# A nanobody against the SAM domain of Smaug homolog 1

Let's begin with a glutamate. It sits on a helix of our target, carrying a negative charge, with a cysteine, an alanine and glutamines for neighbours. The target is the SAM domain of Protein Smaug homolog 1 from Macaca fascicularis, and the binder is a nanobody of 119 residues.

The target sequence: SGMKDVPAWLKSLRLHKYAALFSQMTYEEMMALTECQLEAQNVTKGARHKIVISIQKLKERQNLLKSLERDIIE

The starting nanobody: QVQLVESGGGLVQAGGSLRLSCAASGIIDSIGWMGWYRQAPGKERELVAGINIRGGTTYYADSVKGRFTISRDNAKNTVYLQMNSLKPEDTAVYYCAAMLPHTALLFYWGQGTQVTVSS

Here is the predicted structure of the unmutated complex.
Amino acid sequence: SGMKDVPAWLKSLRLHKYAALFSQMTYEEMMALTECQLEAQNVTKGARHKIVISIQKLKERQNLLKSLERDIIE
Amino acid sequence: QVQLVESGGGLVQAGGSLRLSCAASGIIDSIGWMGWYRQAPGKERELVAGINIRGGTTYYADSVKGRFTISRDNAKNTVYLQMNSLKPEDTAVYYCAAMLPHTALLFYWGQGTQVTVSS
Repeated sequence: SGMKDVPAWLKSLRLHKYAALFSQMTYEEMMALTECQLEAQNVTKGARHKIVISIQKLKERQNLLKSLERDIIE
Repeated sequence: QVQLVESGGGLVQAGGSLRLSCAASGIIDSIGWMGWYRQAPGKERELVAGINIRGGTTYYADSVKGRFTISRDNAKNTVYLQMNSLKPEDTAVYYCAAMLPHTALLFYWGQGTQVTVSS
């Protein structure tokens, strides 16, 4: 999914107060976010940890889907 | 507007060192984070190292820990990437990046500097 889905994703995590932060970056930039970058944007410790973990889960889901697509195409 | 100018790239043999510089100019008072990304041909761009300008907190990708050091010269608004023990796998275009505060959330990017590590 792309940046189009980010507002709903944030709302599902109860992080929609950070929607403005995410609206000004690309999906590639978002997927590479670290706590260091989020700290620099004054994101609270709990929120930046939750963001980083949630991004890791998105990456894992994407990798699983890519693996399943290869299996189906074979 | 922020402008980022990278320098220090080039050709070096494996095991060698290079120091990249990124000088920031323009409306720089609001920069909160600076860092280095790299992109090798056919690969996704990856974050290599970063520094929180205010607090000095650093980040390093696992692939460069112990070999690369990011630092900042406060007087010159410049960040450096000291790259030691270079490997052919470090070959890439290196991009400096900056993040402004969330009220003006934009990534600013340099044009990139080529680093080539030969065996």

Every structure and outcome you will meet is a computed prediction, with no experiment behind it. Numbering runs sequentially along each chain, without an antibody scheme.

Our glutamate is the target's E39. At the start, the binder's N52 and T57, in CDR2, hydrogen-bond to it. The binder's W33, Y37 and M99 gather around target Q37, while its F107 and W109 lie against target E29. We compare each variant with the parent, meaning the best design so far.

## CDR2 and the helix bearing E39

The G50->E swap seems to hurt predicted binding. This CDR2 glycine only grazes target C36, whereas glutamate packs against C36 and T34 and hydrogen-bonds to T34. CDR3 gains contacts too, but binder T57 loses its bond to E39 and Y59 leaves T34. The added side chain may be nudging CDR2 out of place.

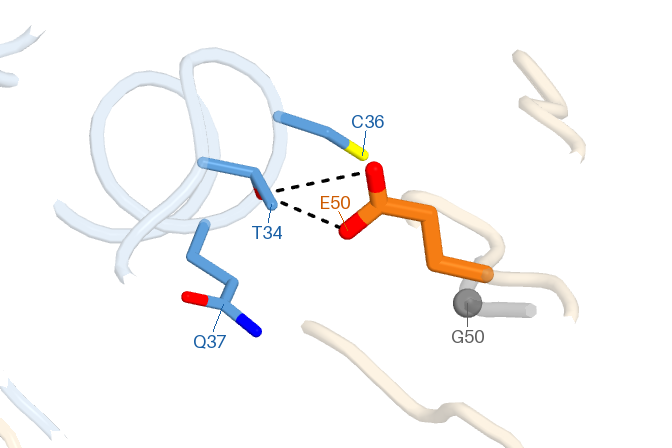
G50->E near target T34, C36 and Q37, with the old side chain gray, the new one orange and target residues blue. In every panel, a dashed line is a polar contact in that particular model; the text counts only contacts that most of the models share.

If we make G50->L, N52->D and T57->I together, the nanobody is expected to bind far worse. No reliable pose emerges. Isoleucine cannot supply T57's side-chain hydrogen bond, and aspartate would bring a negative charge toward target E39, but we cannot divide the blame.

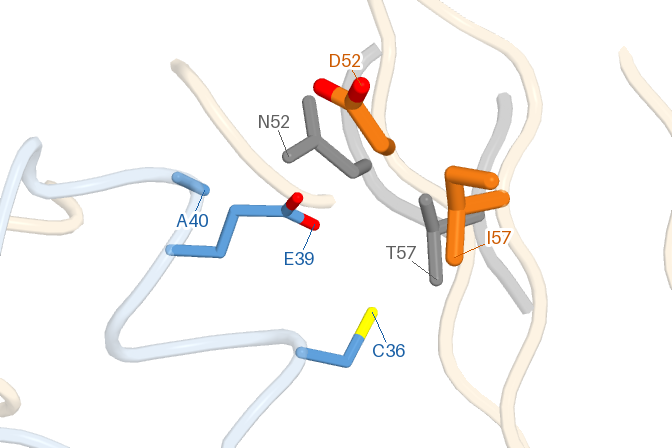
N52->D and T57->I laid onto the parent's pose, with target C36, E39 and A40.

Consider G55->T, for which predicted binding holds about level. The glycine, also in CDR2, has no lasting contact with the target, and threonine merely brushes E39, apparently too lightly to matter. We keep the parent.

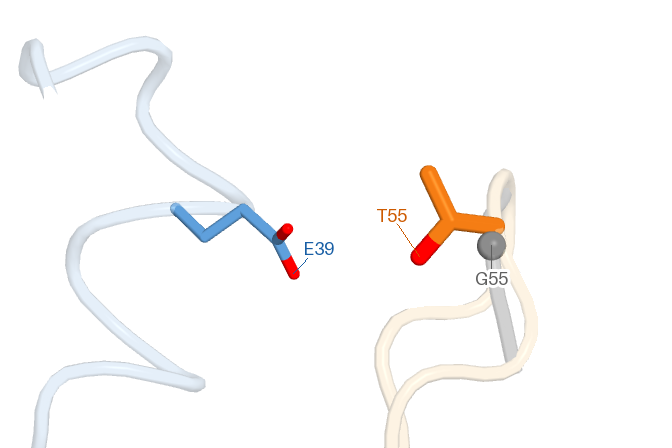
G55->T beside target E39.

Here is the binder carrying G32->M, N52->H and T58->S, which falls far short of the parent in predicted binding. In the parent, G32 of CDR1 grazes target A40, T58 grazes C36, and N52 bonds to E39. The variant cannot be placed with confidence, so we cannot tell which contact fails.

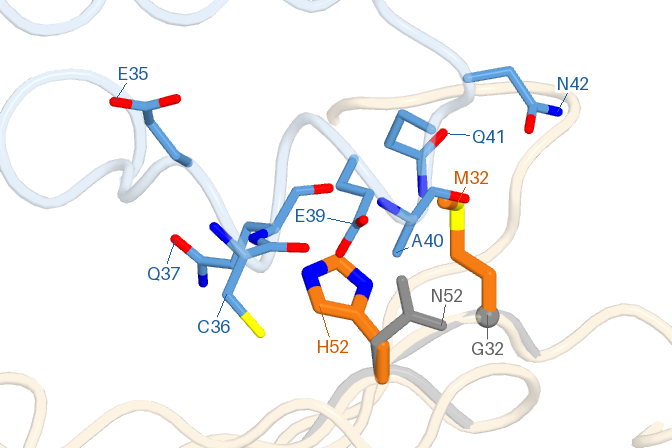
N52->H and G32->M laid onto the parent's pose, with target residues E35 through N42.

N52->Y on its own lowers predicted binding sharply, again leaving no dependable pose. Asparagine donates a hydrogen bond to target E39 while resting on A40. A tyrosine ring is probably too large to do both in that space.

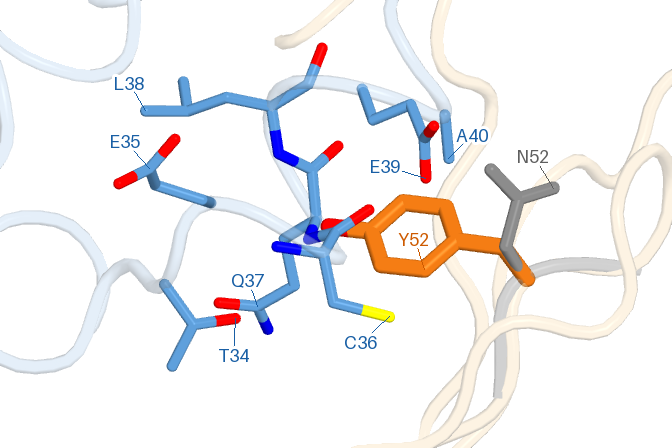
N52->Y laid onto the parent's pose, with target residues T34 through A40.

The N52->D swap seems to hurt predicted binding badly, and the complex is again uncertain. Aspartate is nearly the size of asparagine, so bulk is an unlikely cause. It trades a hydrogen-bond donor for a negative charge, which target E39 should repel. This position appears to need the right chemistry as well as the right size.

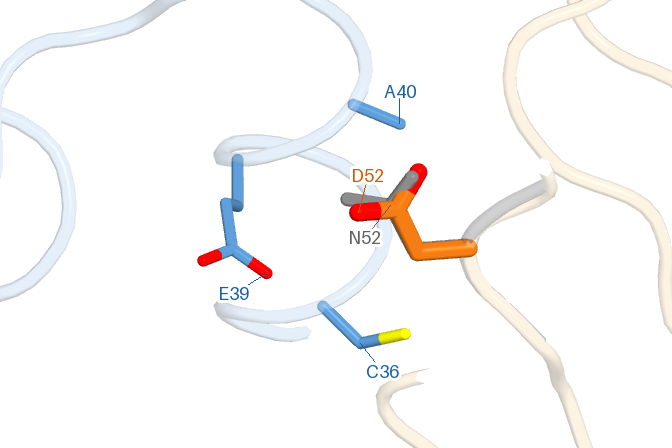
N52->D laid onto the parent's pose, with target C36, E39 and A40.

Make Y59->F, and the nanobody is predicted to bind worse. Both rings pack on target T34 from this CDR2 position. Only the hydroxyl is gone, and the contacts do not explain why that matters.

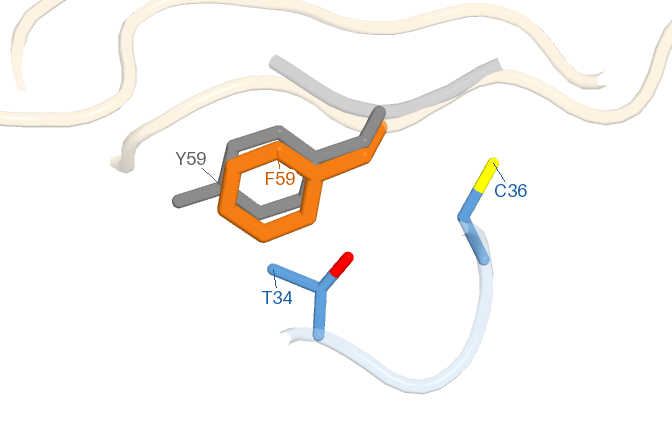
Y59->F with target T34 and C36.

Now take G50->Y, Y59->F and L106->P together: predicted binding worsens greatly, with no trustworthy pose. Tyrosine adds bulk by target C36, and proline constrains CDR3 where leucine lightly touched Q24. Either could compound the cost we saw for Y59->F.

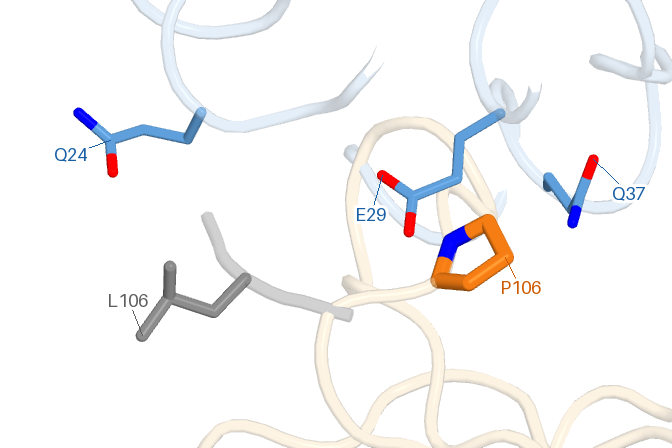
L106->P laid onto the parent's pose, with target Q24, E29 and Q37.

The binder carrying G55->R outperforms the parent in predicted binding. Where glycine made no steady contact, arginine lies along target E39 and forms a salt bridge with it, and binder T57 now packs on E39 too. Arginine has the reach and positive charge that threonine lacked, which plausibly explains the difference. This is our new parent.

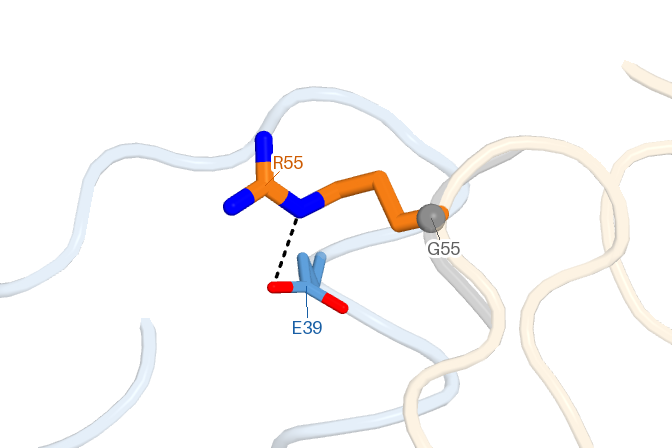
G55->R beside target E39.

## CDR3 and its neighbours, around M25 and Q41

Here F107->Y lowers predicted binding a great deal. The CDR3 phenylalanine packs on target M25 and E29; tyrosine gives that up and hydrogen-bonds to Q37. Binder L106 loses its hold on L21 and Q24, and W109 its bond to E29. The hydroxyl may redirect the ring and unsettle the loop.

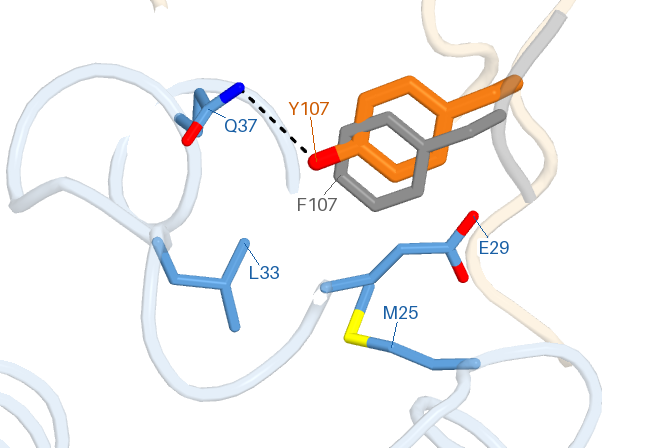
F107->Y among target M25, E29, L33 and Q37.

The combination of G32->T, A104->G and F107->N seems to help predicted binding. The pose shifts. T32 packs on target A40 and hydrogen-bonds to Q41, which the backbones of binder G104 and L100 also engage. Binder L105 forms a backbone bond with L21, and W33 reaches A40.

N107 has no steady contact, and the same L106 and W109 contacts disappear as with tyrosine. Those losses are evidently affordable here, perhaps because of the new grip on Q41. No single swap can take the credit, and all three go into the parent.

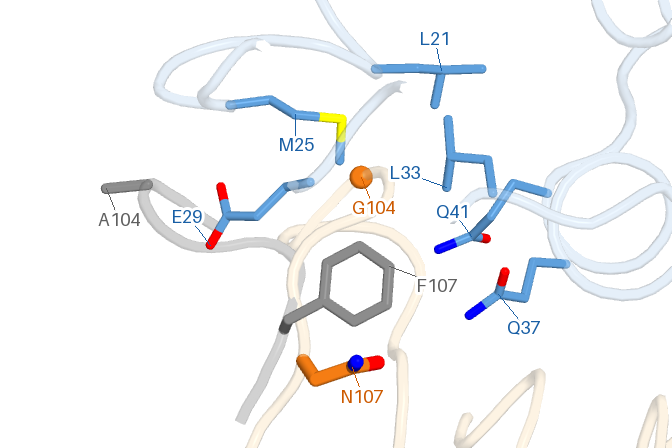
F107->N and A104->G with target L21, M25, E29, L33, Q37 and Q41.

With T57->D, Y59->D and M99->L, we expect far weaker binding, and no convincing pose is found. The parent's T57 bonds to target E39, Y59 covers T34 and C36, and M99 packs on Q37 and Q41. Adding acids near E39 is a likely problem, though the lost ring or the branched leucine could also contribute.

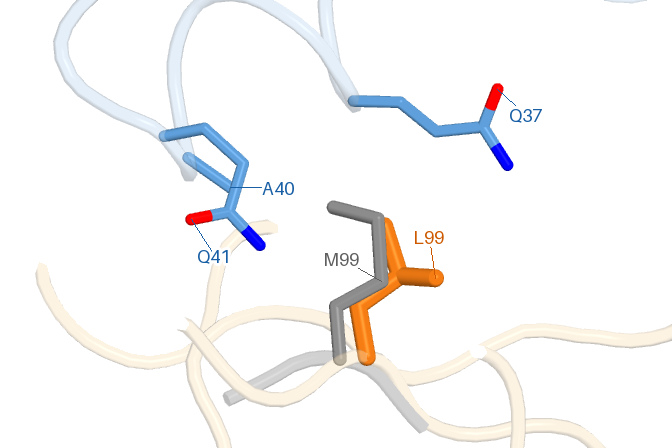
M99->L with target Q37, A40 and Q41.

Next is H102->I, and predicted binding worsens greatly. This CDR3 histidine has no steady target contact, and isoleucine only skims A20. Yet binder G104 loses its bond to Q41, L105 its bond to L21, and framework L47 its packing on T34. My inference is that residue 102 helps shape the loop.

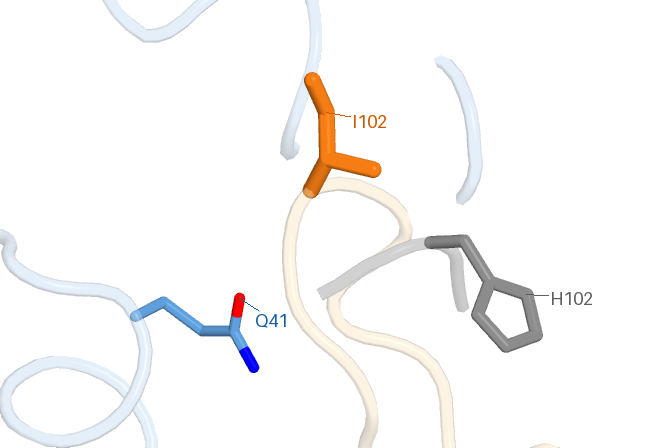
H102->I with target Q41, the old binder laid onto the new pose.

The binder carrying L105->I trails the parent in predicted binding. Leucine nestles among target L21, F22, M25, L33, L38 and Q41, with a backbone bond to L21. Isoleucine keeps only the packing on L21, M25 and L33, and binder G104 loses Q41. Branching next to the backbone probably fits this largely hydrophobic pocket less well.

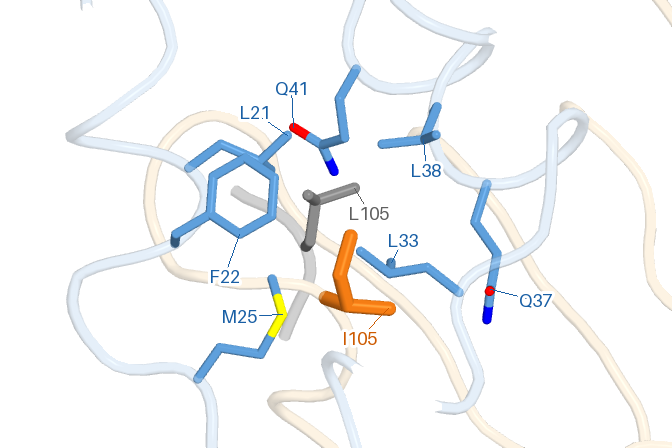
L105->I among target L21, F22, M25, L33, Q37, L38 and Q41.

Here G104->L raises predicted binding. Glycine offered a backbone bond to target Q41. Leucine packs on L21, F22, L33, L38 and Q41 and takes over the backbone bond to L21 from binder L105, which now rests on Q24 and M25. The backbones of H102 and T103 pick up Q41.

So the pocket changes occupant, and the gain plausibly comes from keeping it filled while more of the loop engages the target. This becomes the parent.

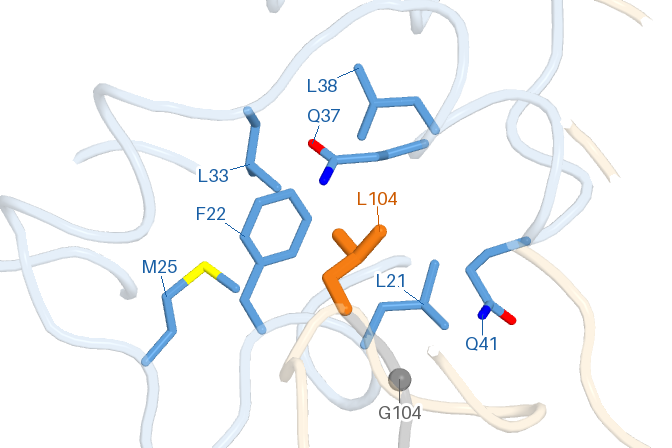
G104->L among target L21, F22, M25, L33, Q37, L38 and Q41.

## Around E39 and Q41

On this parent, N52->D seems to hurt predicted binding severely. This time we have a pose to inspect. Aspartate still packs on target A40, but the hydrogen bond to E39 is replaced by like charges sitting close together. That supports our earlier reading, and even binder R55 does not rescue it.

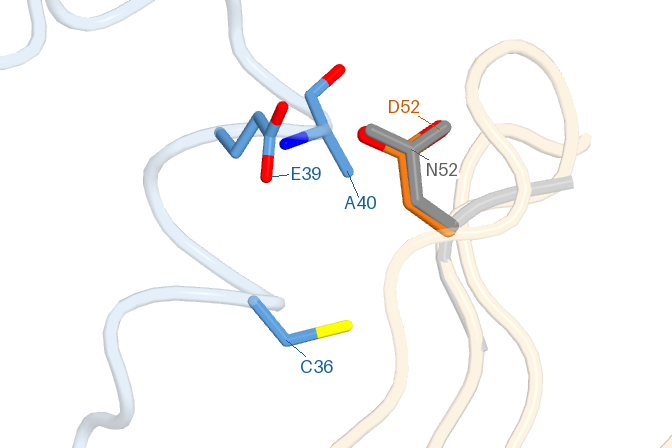
N52->D with target C36, E39 and A40.

If T57->R is made, the nanobody is expected to bind about equally well. Arginine exchanges threonine's hydrogen bond to target E39 for salt bridges with E35 and E39, but it also approaches the target's positive R48. Attraction and repulsion may roughly cancel. The parent keeps threonine.

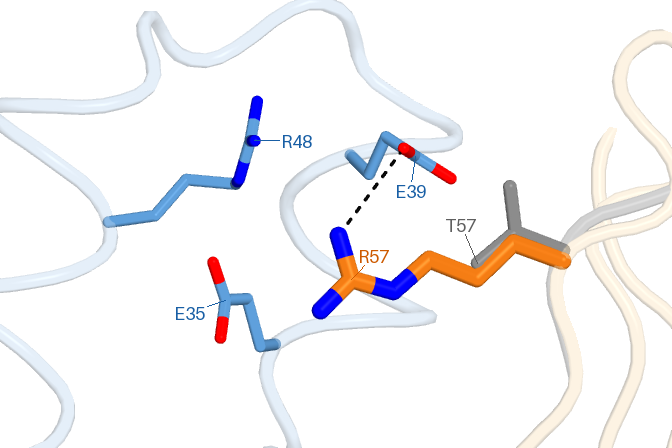
T57->R with target E35, E39 and R48.

For L100->V, predicted binding holds about steady. Both residues hydrogen-bond to target Q41 through the CDR3 backbone, which is presumably why the smaller side chain makes little difference. Leucine stays.

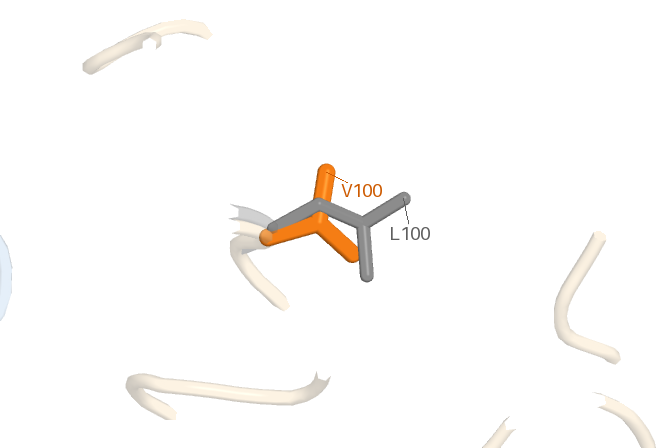
L100->V, with no target residue close enough to be drawn.

The binder carrying L100->D, T103->W and L104->I falls far below the parent in predicted binding, without a credible pose. In the parent, L100 and T103 bond to target Q41 through their backbones, and L104 fills the pocket. Isoleucine might fit poorly, as it seemed to at 105, but the new charge and the bulky tryptophan are suspects too.

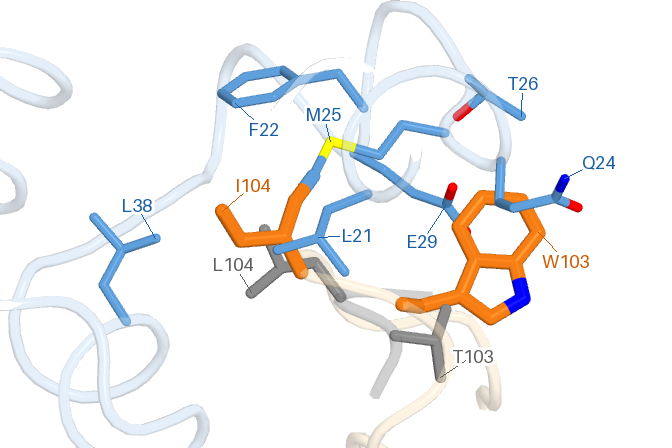
L104->I and T103->W with target L21, F22, Q24, M25, T26, E29 and L38.

## The whole interface

The best design overall is the parent formed by G104->L. Relative to the start, it carries G32->T, G55->R, A104->L and F107->N. It is predicted to bind far better than the starting nanobody, with a confidently modelled interface.

Its sequence: QVQLVESGGGLVQAGGSLRLSCAASGIIDSITWMGWYRQAPGKERELVAGINIRRGTTYYADSVKGRFTISRDNAKNTVYLQMNSLKPEDTAVYYCAAMLPHTLLLNYWGQGTQVTVSS

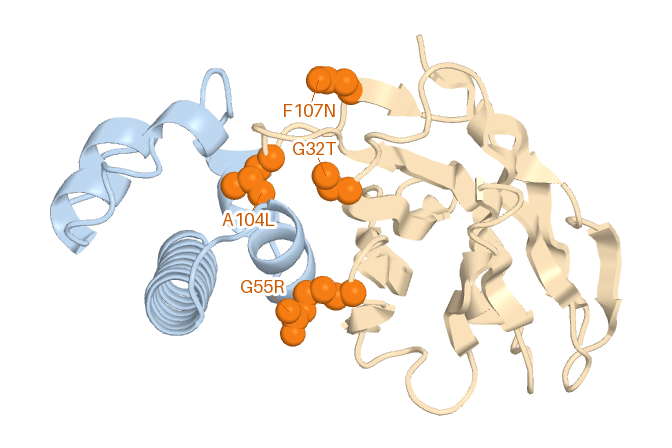
The final complex, with the target pale blue, the binder pale orange and side chains that differ from the start as orange spheres.

So what does this target want? At its E39, the predictions favor hydrogen-bond donors and a positive partner: a compact, neutral asparagine at binder position 52, arginine at 55, and threonine at 57, where arginine does about as well.

Along that helix, they favor keeping glycine at binder position 50 and tyrosine at 59, by target T34 and C36. The binder's W33, Y37 and M99 surround Q37 in the best design, though none was varied alone.

In the target's pocket of L21, F22, L33 and L38, they favor leucine at binder position 104, with L105 alongside on Q24 and M25. Target Q41 takes hydrogen bonds from binder T32 and from the CDR3 backbone at 100, 102 and 103, so loop shape appears to matter. Position 100 accepts leucine or valine, while 102 does better with histidine.

Finally, the predictions argue against an acid or a large ring at 52, glutamate at 50, phenylalanine at 59, tyrosine at 107, and isoleucine at 102 or 105 in the loops where it was tried.